# Fitting a minibinder to a loop on triosephosphate isomerase

How does a small helical protein grip a surface that is partly greasy, partly charged and partly bare backbone? This site on triosephosphate isomerase from Nitratiruptor sp. poses all three problems: a leucine and a tryptophan sit near lysines and a glutamate, beside a glycine-rich loop.

Target sequence: MILAANFKMNHTRASTKAYIERLNAYGKQTDIDIAVFPPATALDQYETFADIGAQNAYAAEHGSFTGEIGLQQLQEFGIETVLLGHSERRHIFYESQEMIARKFAFYKERGFTIYYCLGETLQTRKKGFEAIRELLQSQLEGIDTAYENFVIAYEPVWAIGTGVAAKPEEIEEVLAYLASLTDAPLLYGGSVKPANIKEVLSIPKCDGALIGTASWDVENFIKMIEIAKEMR

Starting binder: VPVTEEEFEELYERLSEAFRDAEDDDDIDEYQELLKVLNQLKENGDTGSIPEDLYERILKALS

A model of the two together, with the target as the first chain:
């Protein structure tokens, strides 16, 4: 079971440290793996059981890439986990599938754990499941789905930040398709919160959740960990 | 525009239903944007009022 907190552009160095200290005090739970993705300005070498990952990193060790972070900066913190292909990167920041695949290949060769995001817009969903499947295939172009340290997060774009989660049958349909392509753990993301996480985690082929807004409060994140623990 | 918690939830639920039922791409985009803003207000605990221009957009979208 994997629960991943995506801070997005939230928290500071001080509040991230406090968040992680609160998680440490709660303690690691058996068979529940925790990941936390702080903003770049809060990346650090934390003493914690949680896996700390970068929300994004450029496909280079260092160089003339103003504003980016790369492998050298991540290695200094002992960070070996990265989130790639998030819908906000694709749709707000216009990252192409070609760029995302270059990042994937680069960090795969360095043995990173990669959380890989994909998902359809509501417009695509209205066209039917064949259109969804074709979109998801395009979002896997250049991605080695047999990579051992690979986690897929399915996040329908229309569920991200809207408070409208996908229905269990919609999630199951996509996760069943993805499970036909890879043995990687499959997460659901998009308006996951304490009120719905039990239903989400009960879906066949669902191995966990990637949680945005509801995870920014550490007490809410701990509530969701407790719910996952009780389901075991 | 002052609203009760119940009125806020009703507008939110009506927008959510309209969003899921929408067929026109421009309507989908508008509903999605409105839902993101309303969801942010809800998550911040700011459900006691809705900014006037946002309220007008919601009423227009639901009309």
């Amino acid at each position: 079971m994997i629960l991943a907190a995506n801070f997005k552009m939230n928290h500071t160095r001080a509040s991230t440290k406090a968040y992680i200290e609160r998680l440490n005090a709660y303690g690691k739970q058996t068979d529940i793996d925790i990941a936390v993705f702080p903003p770049a300005t809060a990346l650090d070498q934390y003493e914690t059981f949680a896996d700390i990952g970068a929300q994004n990193a450029y496909a280079a060790e260092h160089g003339s890439f103003t504003g980016e972070i790369g492998l050298q900066q991540l290695q200094e913190f002992g960070i070996e986990t990265v989130l790639l292909g998030h819908s906000e990167r694709r749709h707000i920041f216009y990252e192409s599938q070609e760029m995302i695949a270059r990042k994937f290949a680069f960090y795969k060769e360095r043995g990173f754990t990669i959380y890989y995001c994909l998902g359809e817009t509501l417009q695509t969903r209205k066209k039917g499941f064949e259109a969804i499947r074709e979109l998801l295939q395009s979002q896997l172009e250049g991605i080695d789905t047999a990579y051992e340290n690979f986690v897929i997060a399915y996040e329908p774009v229309w569920a991200i930040g809207t408070g409208v989660a996908a229905k269990p049958e919609e999630i199951e349909e996509v996760l069943a398709y993805l499970a036909s392509l890879t043995d990687a753990p499959l997460l659901y993301g998009g308006s996951v919160k304490p009120a719905n996480i039990k239903e989400v985690l009960s879906i066949p082929k669902c191995d966990g959740a990637l949680i945005g807004t509801a995870s920014w409060d550490v007490e809410n994140f701990i509530k969701m960990i407790e719910i996952a623990k009780e389901m075991r | 525009v002052p609203v009760t918690e119940e009125e806020f939830e009703e507008l939110y639920e009506r927008l959510s239903e309209a969003f899921r039922d929408a067929e026109d791409d421009d309507d989908i985009d508008e509903y999605q944007e409105l839902l993101k803003v309303l969801n942010q207000l809800k998550e911040n605990g700011d459900t006691g009022s809705i900014p006037e221009d946002l309220y007008e957009r919601i009423l227009k979208a639901l009309s």

Every structure and binding effect here is computed rather than measured. Each round mutates the template, meaning the best design so far. The binder has 63 residues, so any residue numbered above 100 belongs to the target.

## Helices 1 and 2 around target Trp158

Binder Arg20 lies against target Trp158 and Val164, hydrogen-bonds to Lys126 through its backbone, and forms a salt bridge with Glu170 near the like-charged Lys167. Ala22 grazes Lys126, Gln32 grazes Val157, Trp158 and Thr162, and Asp27 has no steady partner. Will R20Y+A22S+D27A+Q32I bind worse?

Yes, the prediction is worse, with no reliable placement of the binder to show which mutation is responsible.

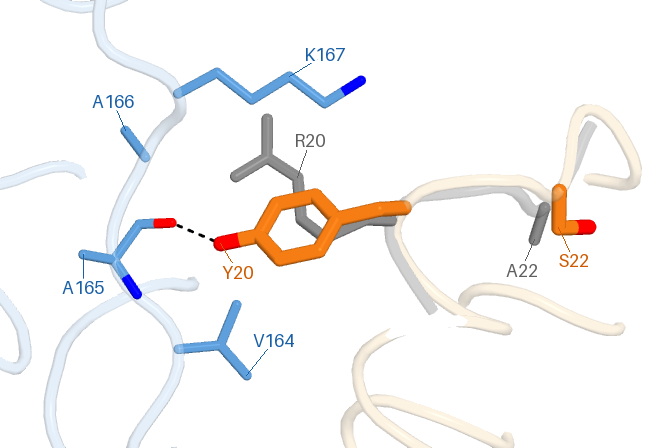
R20Y and A22S near target Val164 to Lys167, with the old binder overlaid on the new pose, old side chains gray, new ones orange and target residues blue. Dashes in these pictures mark polar contacts in a single prediction; the text counts only contacts that most of the models share.

Is R20Y+Q32I+E33D+E43A favourable or unfavourable? Besides Arg20 and Gln32, it changes binder Glu33, which has no lasting contact, and Glu43, which rests on target Thr213.

It is predicted to be strongly unfavourable. No convincing complex emerges, so the cost of shortening Glu43 cannot be separated from the rest.

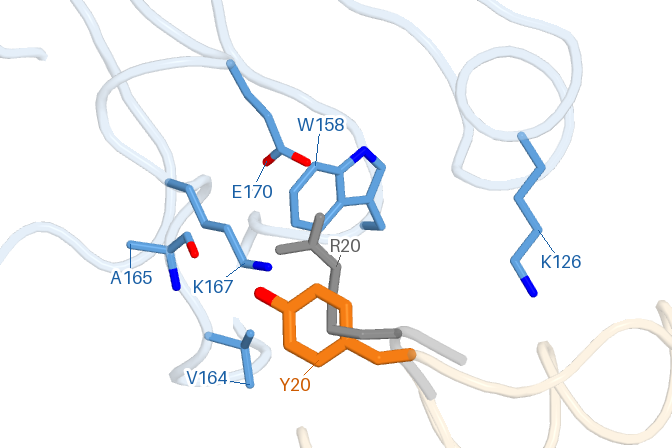
R20Y near target Lys126, Trp158, Lys167 and Glu170.

Does Q32I alone, replacing the glutamine that brushes target Trp158, leave binding better or worse?

Worse, in the model, and the binder's position becomes uncertain. Isoleucine beside tryptophan sounds attractive, but its branched shape may fit this template poorly.

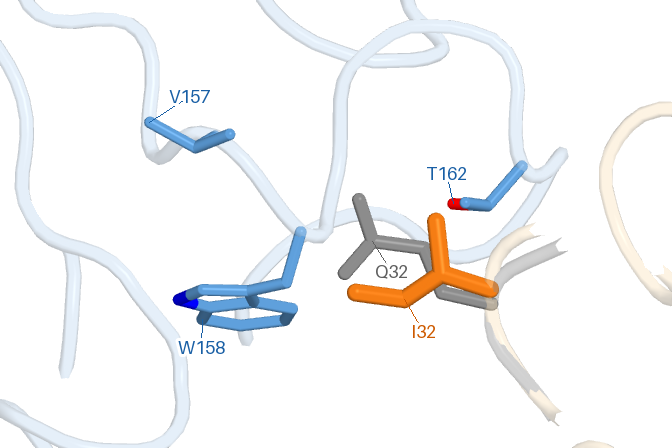
Q32I beside target Val157, Trp158 and Thr162.

## The polar edges and the loop

On helix 2, binder Asp25 leans on target Gln123, Asp29 hydrogen-bonds to it, and Lys36 lies against Thr162. Will D25N+D29L+K36Q bind worse?

Yes, predicted binding drops, leaving no dependable pose. Leucine cannot make aspartate's side-chain hydrogen bond, a plausible cause, though the round does not isolate it.

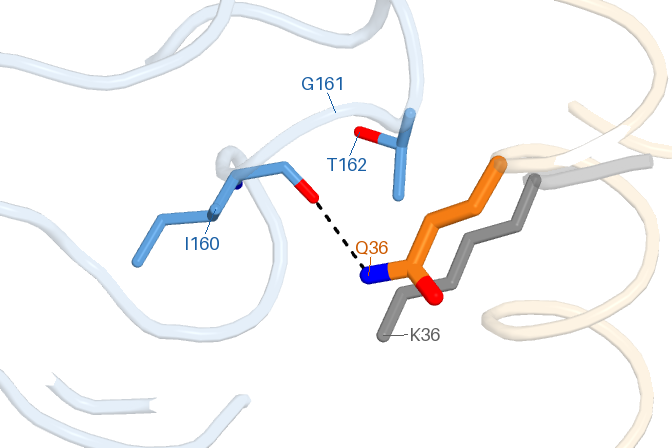
K36Q beside target Ile160, Gly161 and Thr162.

Binder Ser16 only just reaches target Val164. Is S16T favourable or unfavourable?

Neither: it looks neutral in the model, and the template stays. Thr16 settles against Val164, but binder Arg20 loses that contact and Tyr12 loses its bond to the Gly163 backbone, so gains and losses may cancel.

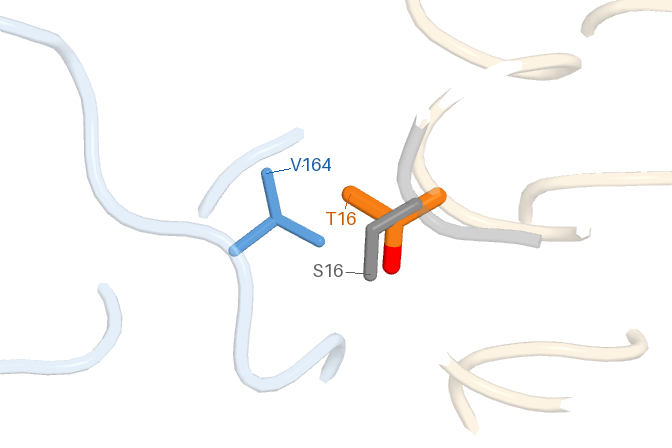
S16T next to target Val164.

Binder Ala22 and Gln32 make only light contact with target Lys126 and Trp158, respectively. With A22S+Q32I, does the binder hold the target better or worse than the template does?

Far worse, by prediction, with no trustworthy complex. The drop exceeds that of Q32I alone, suggesting that serine adds a cost in this setting.

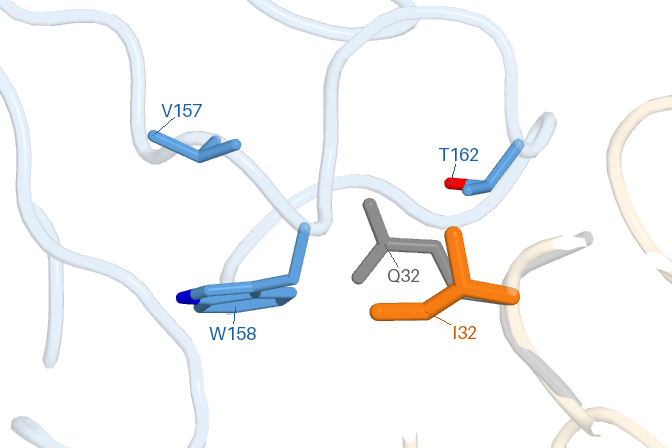
Q32I with target Val157, Trp158 and Thr162.

## Helix 1 and the turn beside target Lys126

Binder Tyr12 hydrogen-bonds to the backbone of target Thr162 and Gly163, while Arg20 pairs with Glu170. Is Y12F+R20Y favourable or unfavourable?

It is computed to be slightly unfavourable. Phe12, lacking the hydroxyl, only skims the loop. Tyr20 keeps the backbone bond to Lys126, lies against Trp158 and Lys167, and hydrogen-bonds to Glu170. These contacts may not quite repay what the two replacements give up.

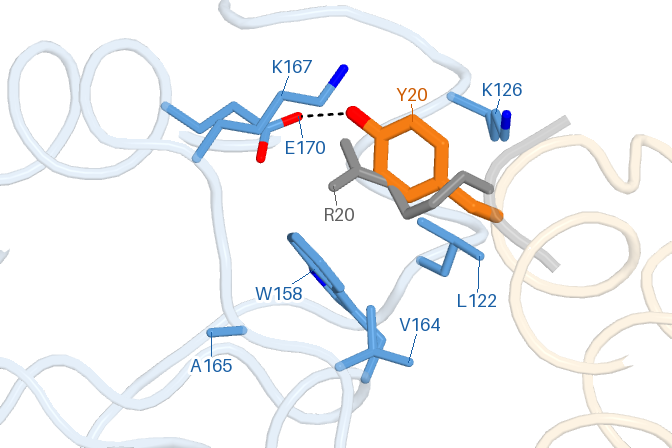
R20Y among target Lys126, Trp158, Lys167 and Glu170.

Binder Pro2 has no steady target contact, Arg20 holds its salt bridge, and Lys36 meets target Thr162. Is P2E+R20Y+K36E better or worse?

Worse, the prediction says, and the pose is unresolved. All three mutations make the binder more negative, but no contacts are available to confirm a charge effect.

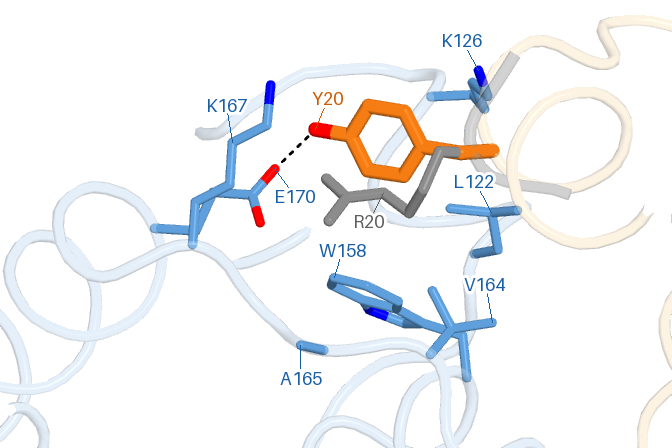
R20Y with target Leu122, Trp158, Lys167 and Glu170.

Binder Ala22 sits in the turn between the helices, just touching target Lys126. Will A22W bind worse?

Yes, it is expected to, and no clear binding position emerges. The turn probably has too little room for an indole ring.

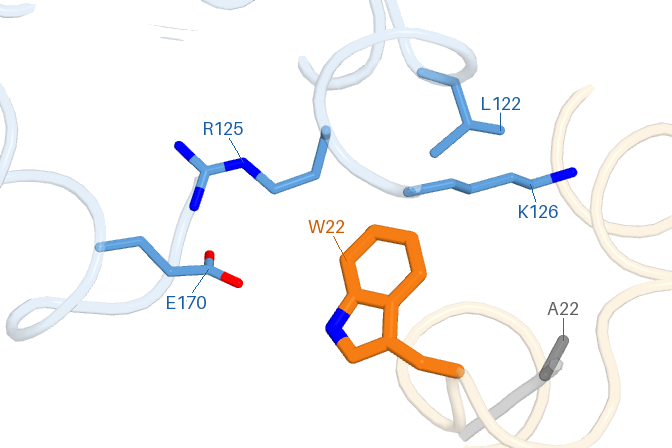
A22W near target Leu122, Arg125, Lys126 and Glu170, with the old binder overlaid on the new pose.

Binder Phe19 presses on target Leu122 and Trp158, next to Arg20's salt bridge and Ala22's glancing contact with Lys126. Is F19M+R20Y+A22S favourable or unfavourable?

Favourable, in the model, and it becomes the template. Met19 keeps both hydrophobic partners. Tyr20 nestles against Leu122, Trp158 and Lys167 and hydrogen-bonds to Trp158 and Glu170, while the backbones of Tyr20 and Ser22 both bond to Lys126. Flexible methionine may give the tyrosine room to settle, and losing arginine may ease repulsion from Lys167. The credit belongs to the combination.

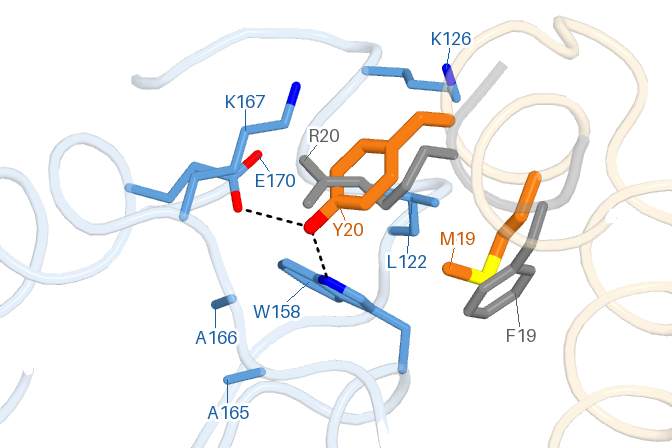
R20Y and F19M among target Leu122, Lys126, Trp158, Lys167 and Glu170.

## The patch at target Leu122 and Trp158

Binder Met19 covers both of these target residues, and Gln32 now rests on Trp158. Does M19W+Q32M leave binding better or worse?

Far worse, as modelled, with no reliable pose. Tryptophan may overcrowd the patch, although Met32 could also contribute.

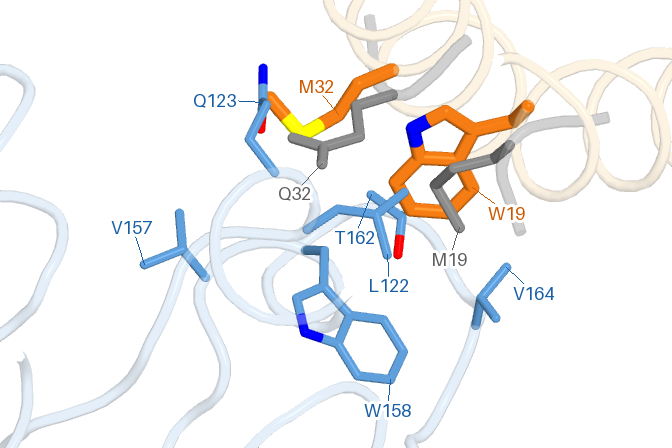
M19W and Q32M near target Leu122, Gln123, Trp158 and Thr162.

Will M19F+Y20R+Q32L+V37F bind worse? It replaces three binder residues that touch target Trp158, plus Val37, which has no regular partner.

Yes, the prediction is far worse, and the binder cannot be placed with confidence. Undoing the Met19 and Tyr20 pair is a likely contributor, but the other two mutations remain suspects.

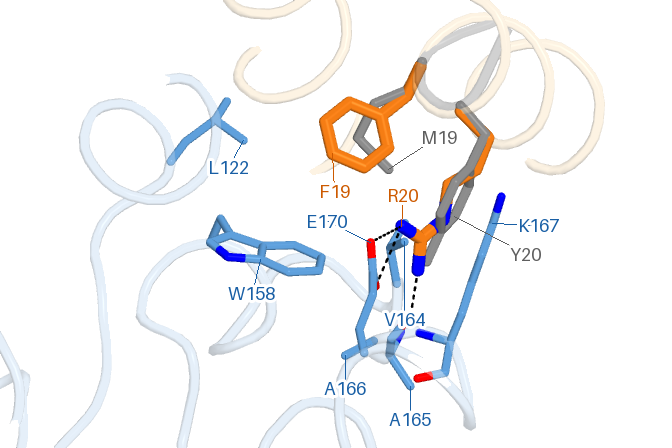
Y20R and M19F near target Leu122, Trp158, Lys167 and Glu170, with the old binder overlaid on the new pose.

## Target Val164 and the binder's outskirts

Binder Ser16 still makes only slight contact with target Val164. Is S16A favourable or unfavourable?

Slightly favourable, by prediction, and it joins the template. Ala16 touches Val164 just as lightly, so contacts do not explain the gain. Alanine's preference for helices might.

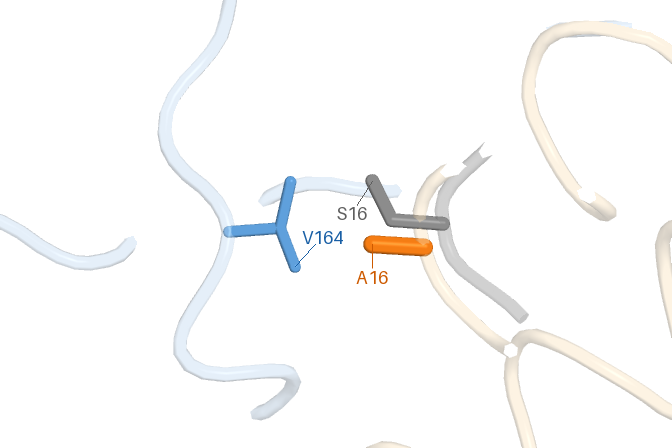
S16A next to target Val164.

Binder Leu34 has no steady contact with the target. Is L34I better or worse?

Neither: modelled binding is about equal, and the template is unchanged. Ile34 also stays off the interface, with only small contact shifts around target Gly163 and Val164.

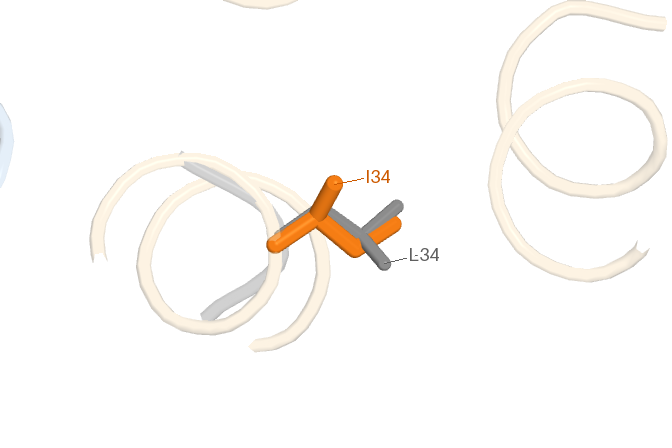
L34I, with no target residue close enough to draw.

Binder Tyr12 now bonds to the backbone of target Thr162 and lies over Gly163 and Val164, while Pro2 remains unengaged. Will P2K+Y12M bind worse?

No, it is predicted to bind better, and both mutations carry forward. Lys2 finds no steady partner and Met12 merely brushes Thr162, though Ala16 now sits against Val164. Helix 1 may seat more comfortably, but the contacts explain little, and neither mutation is tested alone.

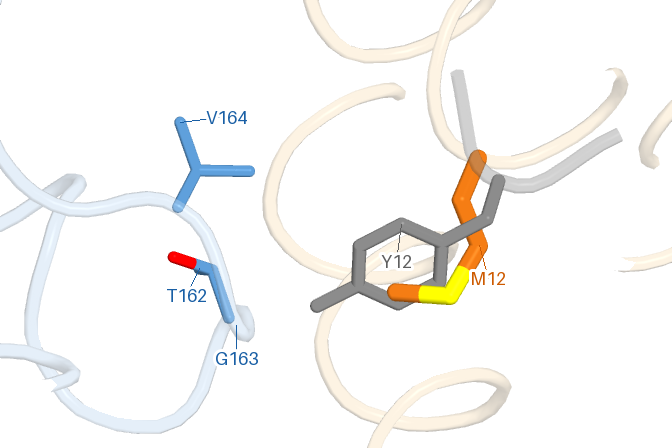
Y12M beside target Thr162, Gly163 and Val164.

## From the turn into helix 2

Binder Tyr20 spans target Leu122, Trp158, Lys167 and Glu170, Asp21 grazes Lys126, and Ser22's backbone bonds to that lysine. Is Y20E+D21W+S22W favourable or unfavourable?

Strongly unfavourable, in the model, with no credible complex. Glutamate removes the ring and may repel Glu170, while two tryptophans probably crowd the turn.

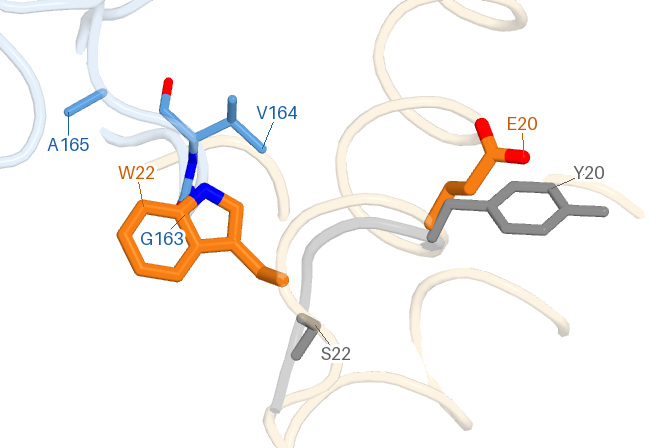
Y20E and S22W with target Gly163, Val164 and Ala165, the old binder overlaid on the new pose.

Binder Gln32 rests on target Trp158, whereas Asp26, Leu34 and Asp46 make no lasting contact. Does D26A+Q32I+L34I+D46Q leave binding better or worse?

Slightly better, by prediction, and all four are kept. Ile32 takes over the contact with Trp158. Since Q32I hurts the starting design, its acceptance here probably depends on the remodelled helix 1 or on its companion mutations.

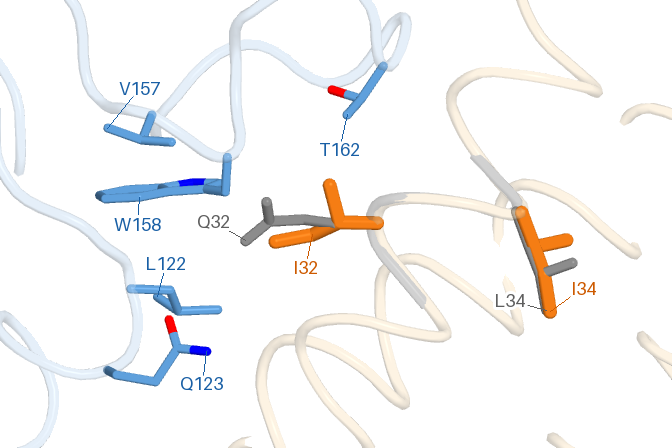
Q32I and L34I with target Leu122, Gln123, Val157, Trp158 and Thr162.

## The whole interface

The best design carries P2K+Y12M+S16A+F19M+R20Y+A22S+D26A+Q32I+L34I+D46Q. It is predicted to bind far better than the start, although confidence in its modelled interface is only moderate.

Final sequence: VKVTEEEFEELMERLAEAMYDSEDDADIDEYIEILKVLNQLKENGQTGSIPEDLYERILKALS

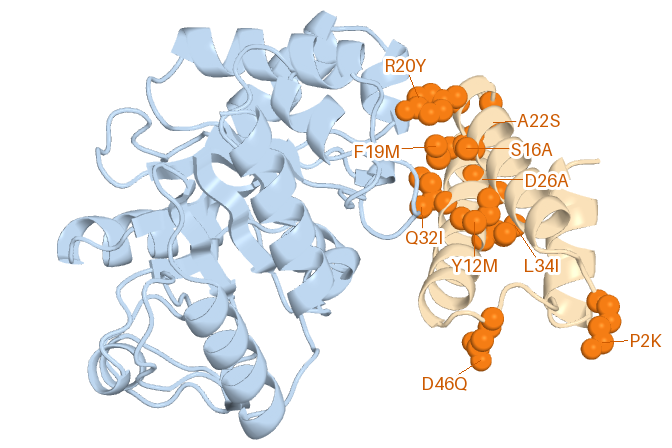
The final complex, with the target pale blue, the binder pale orange and side chains that differ from the start as orange spheres.

The predictions favour covering target Leu122 and Trp158 with a flexible hydrophobic side chain at binder position 19, together with a hydrogen-bonding aromatic at 20 that reaches Glu170. Binder Ile28 and Ile32 border this patch, though isoleucine at 32 depends on context. Small residues suit position 16, against target Val164, and position 22, whose backbone bonds to Lys126.

Along helix 2, the favoured design keeps Asp25 and Asp29 at target Gln123, Leu35 and Lys36 against Thr162, Asn39 bonded to the Gly161 backbone, and Glu43 on Thr213, though none is tested alone. Position 12 appears not to need its hydrogen bonds. The predictions discourage tryptophan at 22 and, on the weaker evidence of combined mutations, tryptophan at 19, an acid at 20 and loss of the polar side chain at 29.